Side-chain swaps in a minibinder against a Gilliamella HigA-family antidote protein

The site on the target, a HigA-family addiction module antidote protein from Gilliamella, posed a problem of mixed chemistry. Methionines and other nonpolar side chains lay among charged ones, so a binder had to cover greasy surface without burying charges unpaired. All structures and binding effects reported here were predicted by computation, and none was measured.

Target sequence: MIIGAFMEMFNPSHPGEILLDEVLPNTLNMTITDFAKHLGFSRETISRVLHGKAPISPTLAWRLELAGISTARMWLSLQSQYDLWQIKHKSNQPEIIRLVPCIDEDEDILRIAEDRLRNPGKIIEVNVDDL

Starting binder, a 73-residue minibinder: QSREELAELLRRYAFEYRPLDDGSVLDVDGGVRIPPNSPAMQRLMQQLREAAERTGSRLLFHMYQFLVENAAQ

A model of the two together, with the target as the first chain:
Amino acid sequence: MIIGAFMEMFNPSHPGEILLDEVLPNTLNMTITDFAKHLGFSRETISRVLHGKAPISPTLAWRLELAGISTARMWLSLQSQYDLWQIKHKSNQPEIIRLVPCIDEDEDILRIAEDRLRNPGKIIEVNVDDL
Amino acid sequence: QSREELAELLRRYAFEYRPLDDGSVLDVDGGVRIPPNSPAMQRLMQQLREAAERTGSRLLFHMYQFLVENAAQ
């Protein structure tokens, strides 16, 4: 369905690249060297993040928040979304077999899986709490 | 100009609105707390979505997504 699941961005950018492309030039107007110095990191460390070669760490996310650049939670959320998208779209991944049964097909929930439906007018009561 | 508009929108919507752990948003500039299931929150989300679409800003769009998910918790 569209709700919630459609929040994924096309071609998501690495969040460090967003800092480089949008934040530094439009709101901070600082060199990478001065930005890194302000945050207490080496220029090389920050440069790798800004160019998408390293993730935004929790330490960096917190220092961005202290500097008034959004919140640590927002930056870490962006990094997680980027990382997950990269993994989901990576080729040559192993097939992972479920270890937790699907709720729709577990325990007294009948096995409709492949046939979508059989009795459109009937609701099957799977478990009515009887000890 | 386009760059100046983006800078103002980033300051307003990405820096001056701070999501809180209870799903509310602090409007730092106005000194107001916006409750999660309020008309003000719906207006903020709509304004943020429109700003992201108008500018193409990835940061504004991600802020919009974050607010939607945070309010749903």
């Amino acid at each position: 369905m569209i709700i919630g699941a459609f929040m994924e961005m096309f071609n998501p950018s690495h969040p460090g690249e967003i800092l480089l492309d949008e934040v530094l030039p439009n709101t901070l107007n600082m060199t990478i060297t001065d930005f890194a110095k302000h945050l207490g990191f080496s220029r090389e460390t920050i440069s790798r993040v800004l160019h998408g070669k390293a993730p935004i760490s929790p330490t960096l996310a917190w220092r961005l928040e202290l500097a008034g650049i959004s919140t640590a939670r927002m930056w870490l959320s962006l990094q997680s979304q980027y990382d997950l998208w990269q993994i989901k779209h990576k080729s040559n991944q192993p097939e992972i077999i479920r270890l937790v049964p699907c709720i729709d097909e577990d325990e007294d929930i009948l096995r409709i899986a492949e046939d979508r439906l059989r009795n459109p007018g009937k609701i099957i009561e799977v478990n009515v709490d009887d000890l | 100009q386009s760059r100046e508009e983006l800078a103002e929108l980033l300051r307003r919507y990405a820096f001056e609105y701070r999501p809180l752990d209870d799903g509310s948003v602090l409007d730092v500039d106005g000194g107001v707390r916006i409750p999660p299931n309020s008309p003000a929150m719906q207006r903020l989300m709509q304004q943020l979505r429109e700003a992201a679409e108008r500018t193409g800003s990835r940061l504004l769009f991600h802020m919009y997504q974050f607010l939607v998910e945070n309010a749903a918790q």

The binder's first helix lay against target N26, T27 and I69, while its third helix and the preceding loop ran across target I18, E22 and R73 to L78. Each mutant was made from, and compared with, the best design up to that point, called the reference. Below, target residues are labelled as such, and all others belong to the binder.

The first mutant, E8R, changed a first-helix glutamate with no steady target contact. The binder was predicted to hold the target more tightly than the starting design did. The arginine made no steady contact either, so direct contacts did not explain the gain. E8R was carried forward.

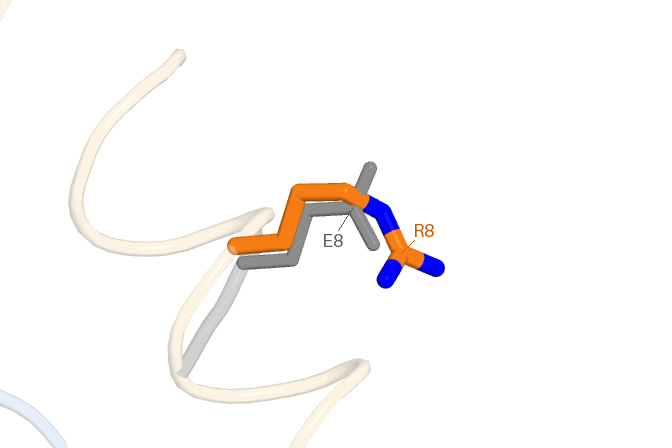
E8R, with no target residue near enough to draw; close-ups show old side chains in gray, new ones in orange and target residues in blue. In every panel, a dashed line is a polar contact in that particular model; the discussion ignores those that don't recur across predictions.

F61L replaced a third-helix ring that rested against target A5 and M9. The prediction was essentially no effect on binding. Leucine made no steady contact, and the hydrogen bond from N70 to target R73 disappeared, suggesting that these interactions contributed little here. The reference was retained.

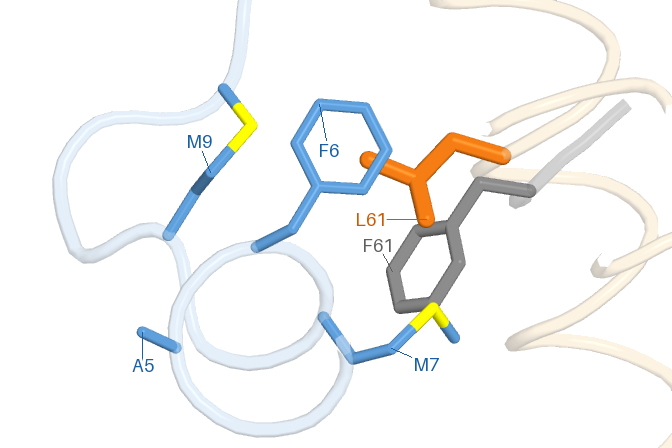
F61L with target A5, F6, M7 and M9.

F15R/R18E altered a first-helix phenylalanine lying against target T27 and I69, and a strand arginine that formed a salt bridge with target E65. The reference was predicted to be by far the better binder. R15 only grazed target G68, E18 placed a negative charge beside target E65, and L59 lost contact with target W75. Lost nonpolar packing and charge repulsion were both plausible causes, but could not be separated.

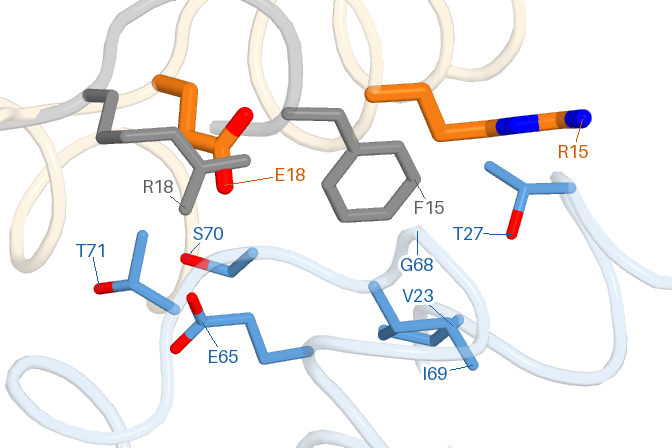
F15R/R18E with target T27, E65, G68 and I69.

P19Q/F61L combined the leucine swap, which removed the ring next to target A5 and M9, with replacement of a strand proline at the fringe of target T71 and R73. The pair was predicted to be highly detrimental to binding. Q19 remained just as peripheral, and the other losses matched those of F61L alone. That implicated P19Q, at least in this combination. Contacts offered no explanation, although proline's rigidity may have helped to shape the strand.

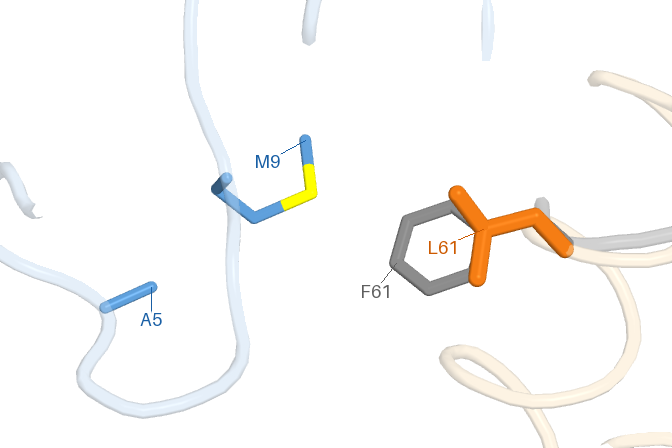
The F61L swap of P19Q/F61L, with target A5 and M9.

R58N changed a third-helix arginine that formed salt bridges with target D21 and E22, hydrogen-bonded to target S13 and lay along target I18. In the model, this mutant plausibly bound worse. Asparagine kept the hydrogen bond to target S13, the contact with target I18 and a backbone bond to target E22, but the salt bridges were gone. L59 and F61 also lost some packing. The acidic patch probably needed a long, positively charged partner.

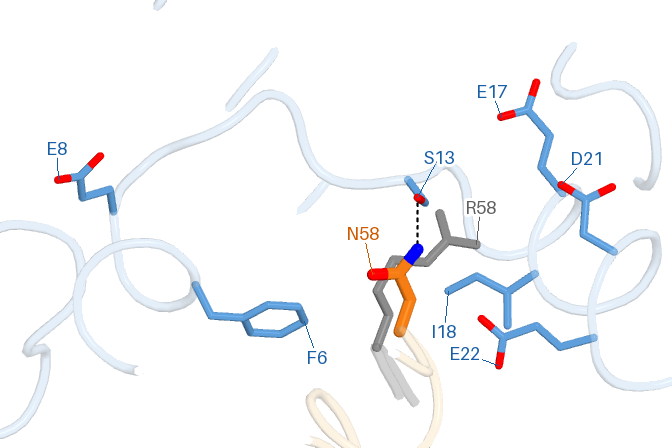
R58N with target S13, I18, D21 and E22.

L59T replaced the neighbouring leucine, which nestled among target I18, M74 and W75 and bonded through its backbone to target E22. Predicted engagement of the target waned sharply. The mutant could not be placed reliably on the target, so its contacts were unknown. Threonine, being shorter, more polar and less suited to helices, presumably filled this hydrophobic pocket poorly.

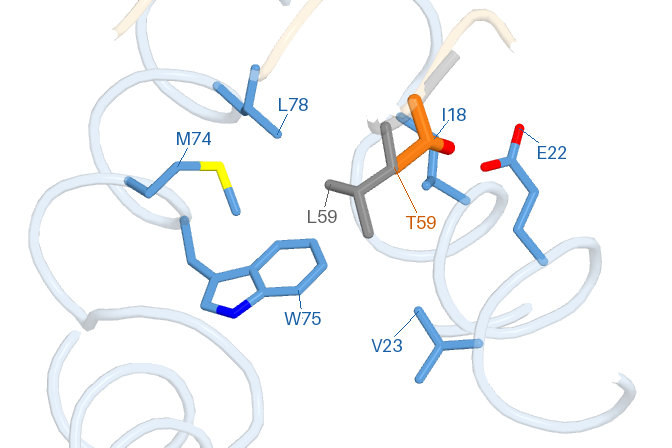
L59T laid onto the reference pose, with target I18, E22, M74 and W75.

F15R/F61A removed the rings that met target T27 and I69 on one side and target A5 and M9 on the other. The binder was predicted to hold on far more loosely than the reference. R15 merely brushed target G68, as A61 did target M7. New hydrogen bonds from H62 to the backbone of target L78 and from E69 to target Q81 did not compensate. Lost nonpolar contact was the likely cause, though neither swap was tested alone.

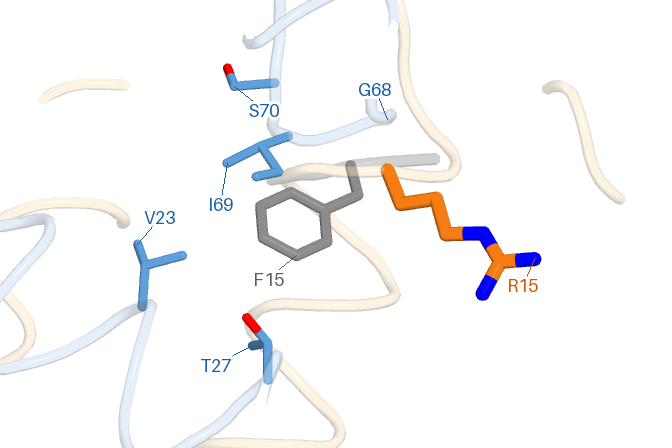
The F15R swap of F15R/F61A, with target T27, G68 and I69.

F66L/N70H changed two third-helix residues: F66 spanned target R73, M74 and S77, and N70 hydrogen-bonded to target R73. The prediction was reduced binding. H70 kept the hydrogen bond and added packing against that arginine, whereas L66 reached only target M74. The smaller footprint at position 66 was a plausible, but unisolated, explanation.

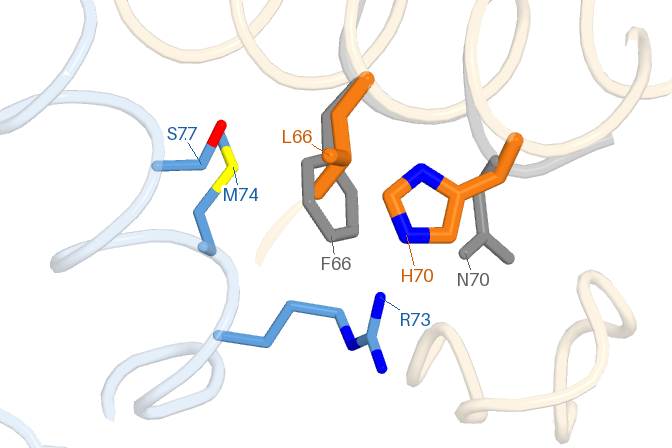
F66L/N70H with target R73, M74 and S77.

A14F/F61A enlarged a first-helix alanine that skimmed target S70 and trimmed the ring beside target A5 and M9. The reference was expected to outperform this mutant by a wide margin. F14 reached target S70, M74 and W75, while L59 lost its hold on the latter two and A61 scarcely met target M9. The new ring may have crowded leucine out of its pocket, although F61A could also have contributed.

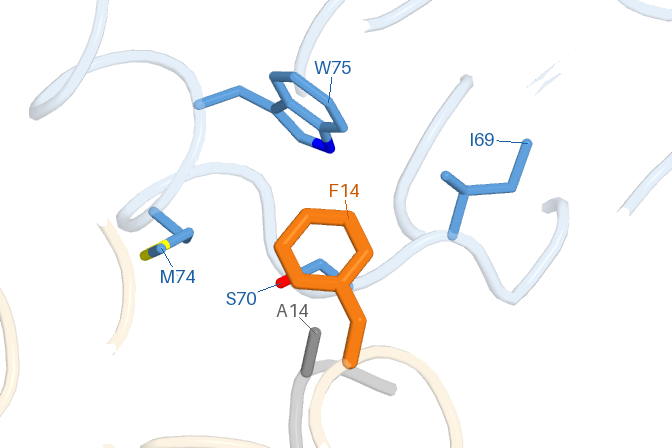
The A14F swap of A14F/F61A, with target I69, S70, M74 and W75.

F61L/N70F replaced the ring next to target A5 and M9 and the asparagine bonded to target R73. The combination was predicted to be detrimental. L61 again had no steady partner, and F70 only grazed target R73. Since F61L alone was neutral, N70F was the likelier cause. The hydrogen bond had also vanished in that neutral mutant, so a poorly accommodated ring may have mattered more than the missing bond.

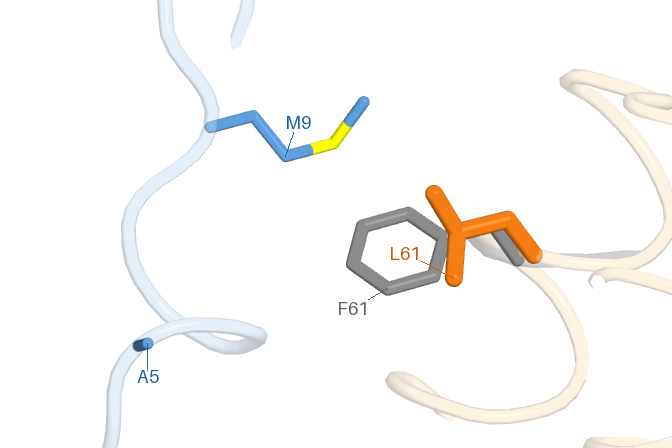
The F61L swap of F61L/N70F, with target A5 and M9.

E69N neutralized a third-helix glutamate in marginal contact with target Q81. By prediction, this mutant plausibly bound better. Asparagine had no steady target contact in this model, leaving the gain unexplained by contacts. Like E8R, the swap removed a negative charge, which may have suited a target with an excess of acidic residues. The E8R/E69N binder became the reference.

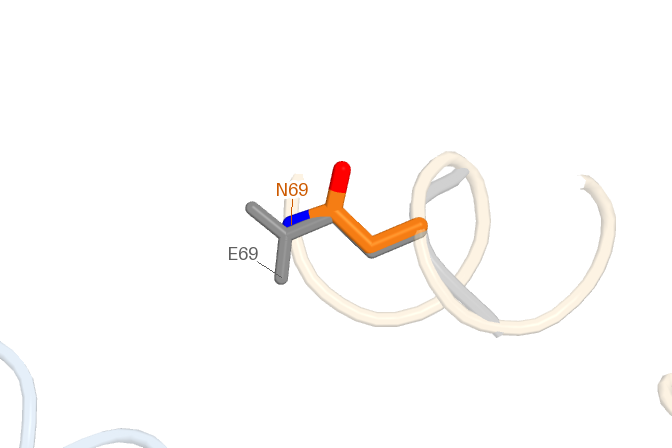
E69N, with the previous binder laid onto the new pose and no target residue near enough to draw.

F61W/N70Q changed F61, which had no steady contact in the new reference, and N70, still hydrogen-bonded to target R73. Computed engagement of the target intensified. W61 settled against target M7 and Q70 preserved the hydrogen bond. Elsewhere, F15 gained contact with target V23, and R58 stopped packing against target S13. The broad indole ring probably suited the methionine, but neither swap could be credited alone. Both were carried forward.

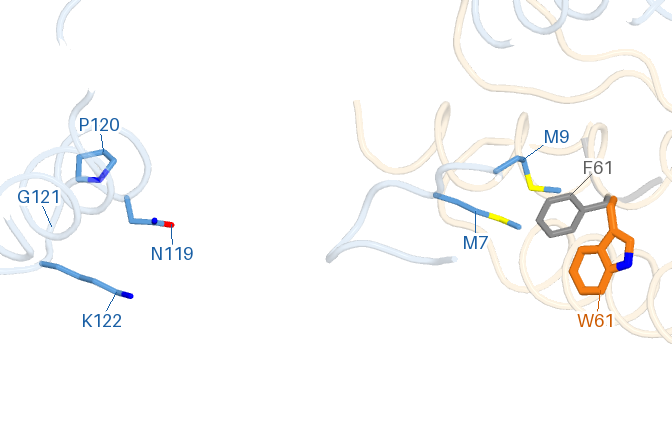
The F61W swap of F61W/N70Q, with target M7, M9 and N119 to K122.

F15S/N69S shortened F15, which covered target V23, T27 and I69, and N69, which in this reference lay against target F6 and M7 and bonded to the latter's backbone. The binder was predicted to hold the target far more loosely. S15 hydrogen-bonded to the backbone of target G68, and the first helix gained other contacts, but S69 had no steady partner. W61 and Y64 also left target M7, and H62 left target M9. The added polar bonds apparently could not replace the packing lost in both regions.

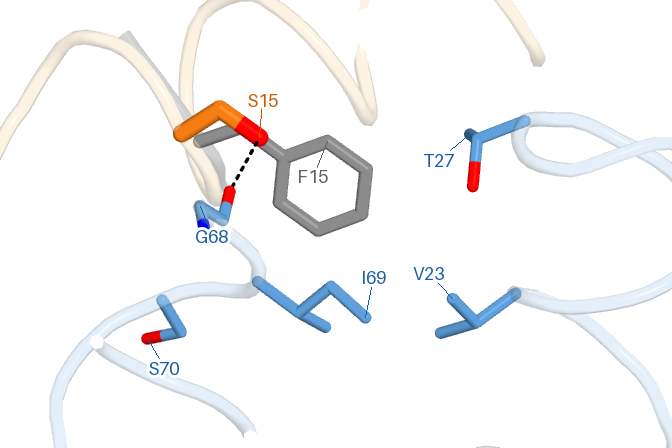
The F15S swap of F15S/N69S, with target V23, T27, G68 and I69.

R3V/F15Y altered an arginine at the edge of target N26 and the ring covering target V23, T27 and I69. The prediction was no appreciable change in binding. V3 stayed peripheral. Y15 lost contact with target V23, but still lay against target T27 and I69 and added a hydrogen bond to the threonine. Set beside the arginine and serine mutants, this suggested that an aromatic ring was the useful feature at position 15. The reference was unchanged.

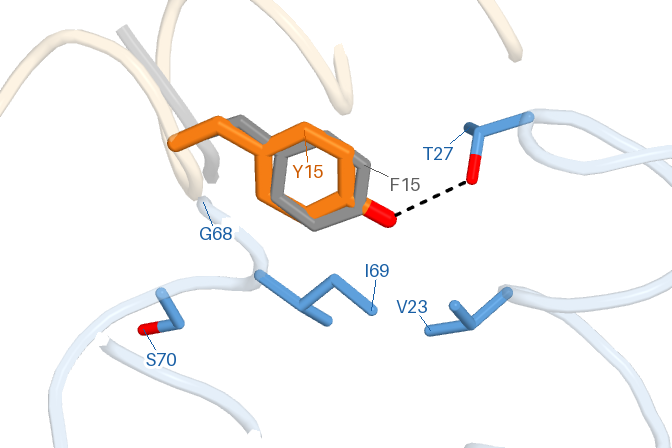
The F15Y swap of R3V/F15Y, with target V23, T27 and I69.

V68A trimmed a third-helix valine that touched target M7. The reference was predicted to remain the better binder. Alanine made no steady contact, W61 and Q65 lost interactions with target M7, and H62 left target M9. Valine thus appeared to support a cluster of contacts around the target's N-terminal strand.

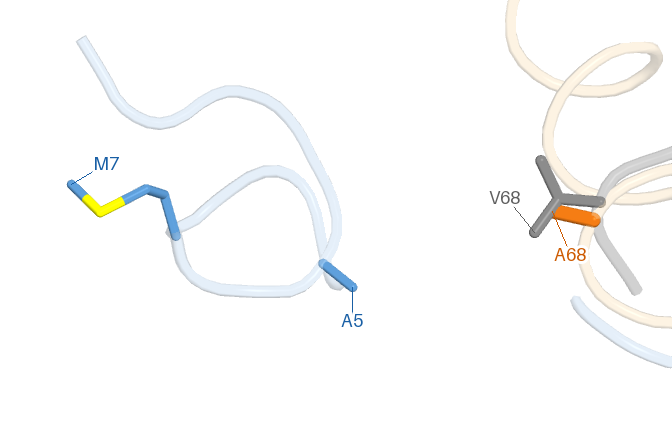
V68A with target A5 and M7.

F66M/V68Q replaced the ring spanning target R73, M74 and S77 and the valine beside target M7. The pair was predicted to be strongly detrimental. M66 no longer reached target S77, and Q68 found no steady partner. H62 traded target M9 for target M74 and S77, while L59 left target I18 and Y64 left target M7. Both swaps probably loosened the third helix's fit, consistent with earlier mutants at these positions.

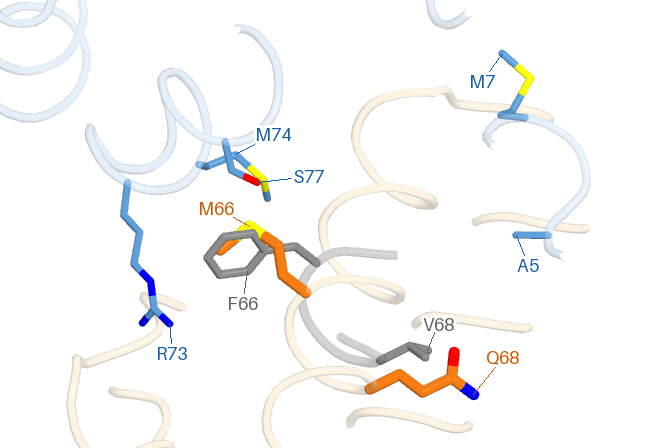
F66M/V68Q with target M7, R73, M74 and S77.

H62M changed a third-helix histidine seated between target M9 and L78. According to the model, the mutant plausibly bound much worse. Methionine kept those partners and also reached target P12, S13 and I18, but W61 left target M7 and Q65 lost its hydrogen bond to target Q81. The flexible side chain may have gained its contacts at its neighbours' expense.

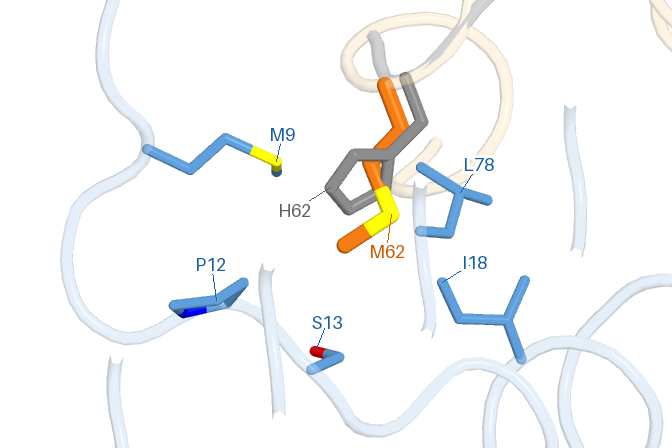
H62M with target M9, P12, S13, I18 and L78.

H62W/F66Q replaced the histidine between target M9 and L78 and the ring over target R73, M74 and S77. Predicted engagement fell steeply. W62 spread across target M9, M74, S77, L78 and Q81, and R3 gained a hydrogen bond to target N26, but Q66 retained only target M74. An oversized residue at 62, loss of the ring at 66, or both could have been responsible.

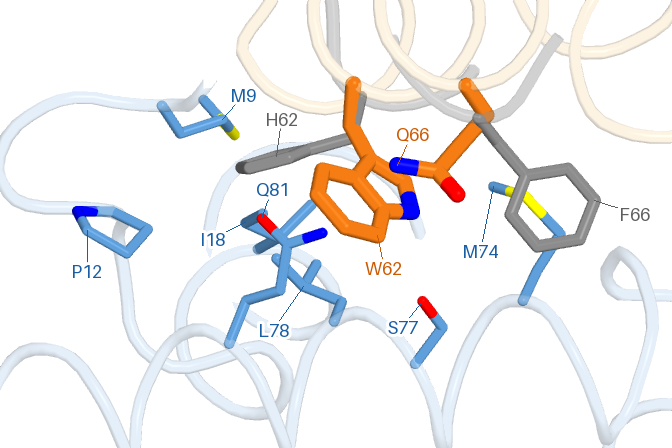
H62W/F66Q with target M9, M74, S77, L78 and Q81.

M63F exchanged a third-helix methionine that rested against target M74. The binder was predicted to hold on far more loosely than the reference. Phenylalanine touched the same residue, while P19 gained packing against target T71 and R58 against target S13. These contacts did not explain the loss, though a rigid ring may have fitted badly where a flexible chain could adapt.

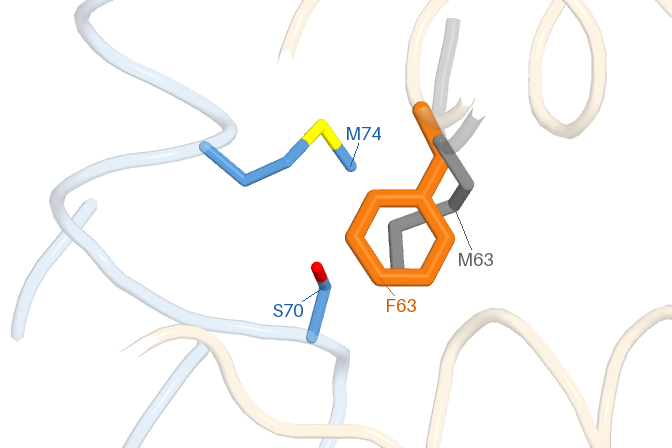
M63F with target S70 and M74.

The best design overall was E8R/F61W/E69N/N70Q. It was predicted to bind far better than the starting binder, and its interface was modelled with confidence.

Final binder: QSREELARLLRRYAFEYRPLDDGSVLDVDGGVRIPPNSPAMQRLMQQLREAAERTGSRLLWHMYQFLVNQAAQ

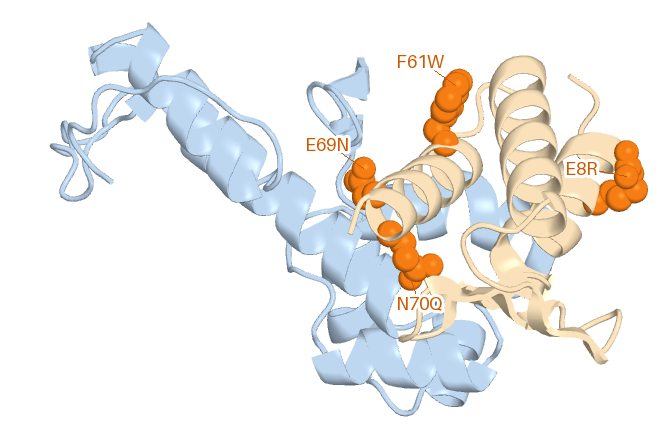
The final complex, with the target in pale blue, the binder in pale orange and side chains that differ from the start as orange spheres.

Taken together, the predictions favored a closely fitted nonpolar core bordered by complementary charges. The clearest evidence came from single swaps, which supported leucine at 59 for target I18, M74 and W75, methionine at 63 for target M74, histidine at 62 between target M9 and L78, valine at 68 for target M7, and arginine at 58 for target D21 and E22. Paired swaps pointed less firmly to an aromatic ring at 15 over target T27 and I69, phenylalanine at 66, arginine at 18 opposite target E65, a small residue at 14 and proline at 19. The best design also placed tryptophan at 61 and asparagine at 69 against target M7, with a polar amide at 70 facing target R73.

The predictions favored removing the glutamates at 8 and 69, and disfavored a negative charge near target E65, small or polar replacements for the nonpolar anchors, and added bulk around target M74. Touching more of the target was no guarantee of better predicted binding when established contacts were lost in exchange.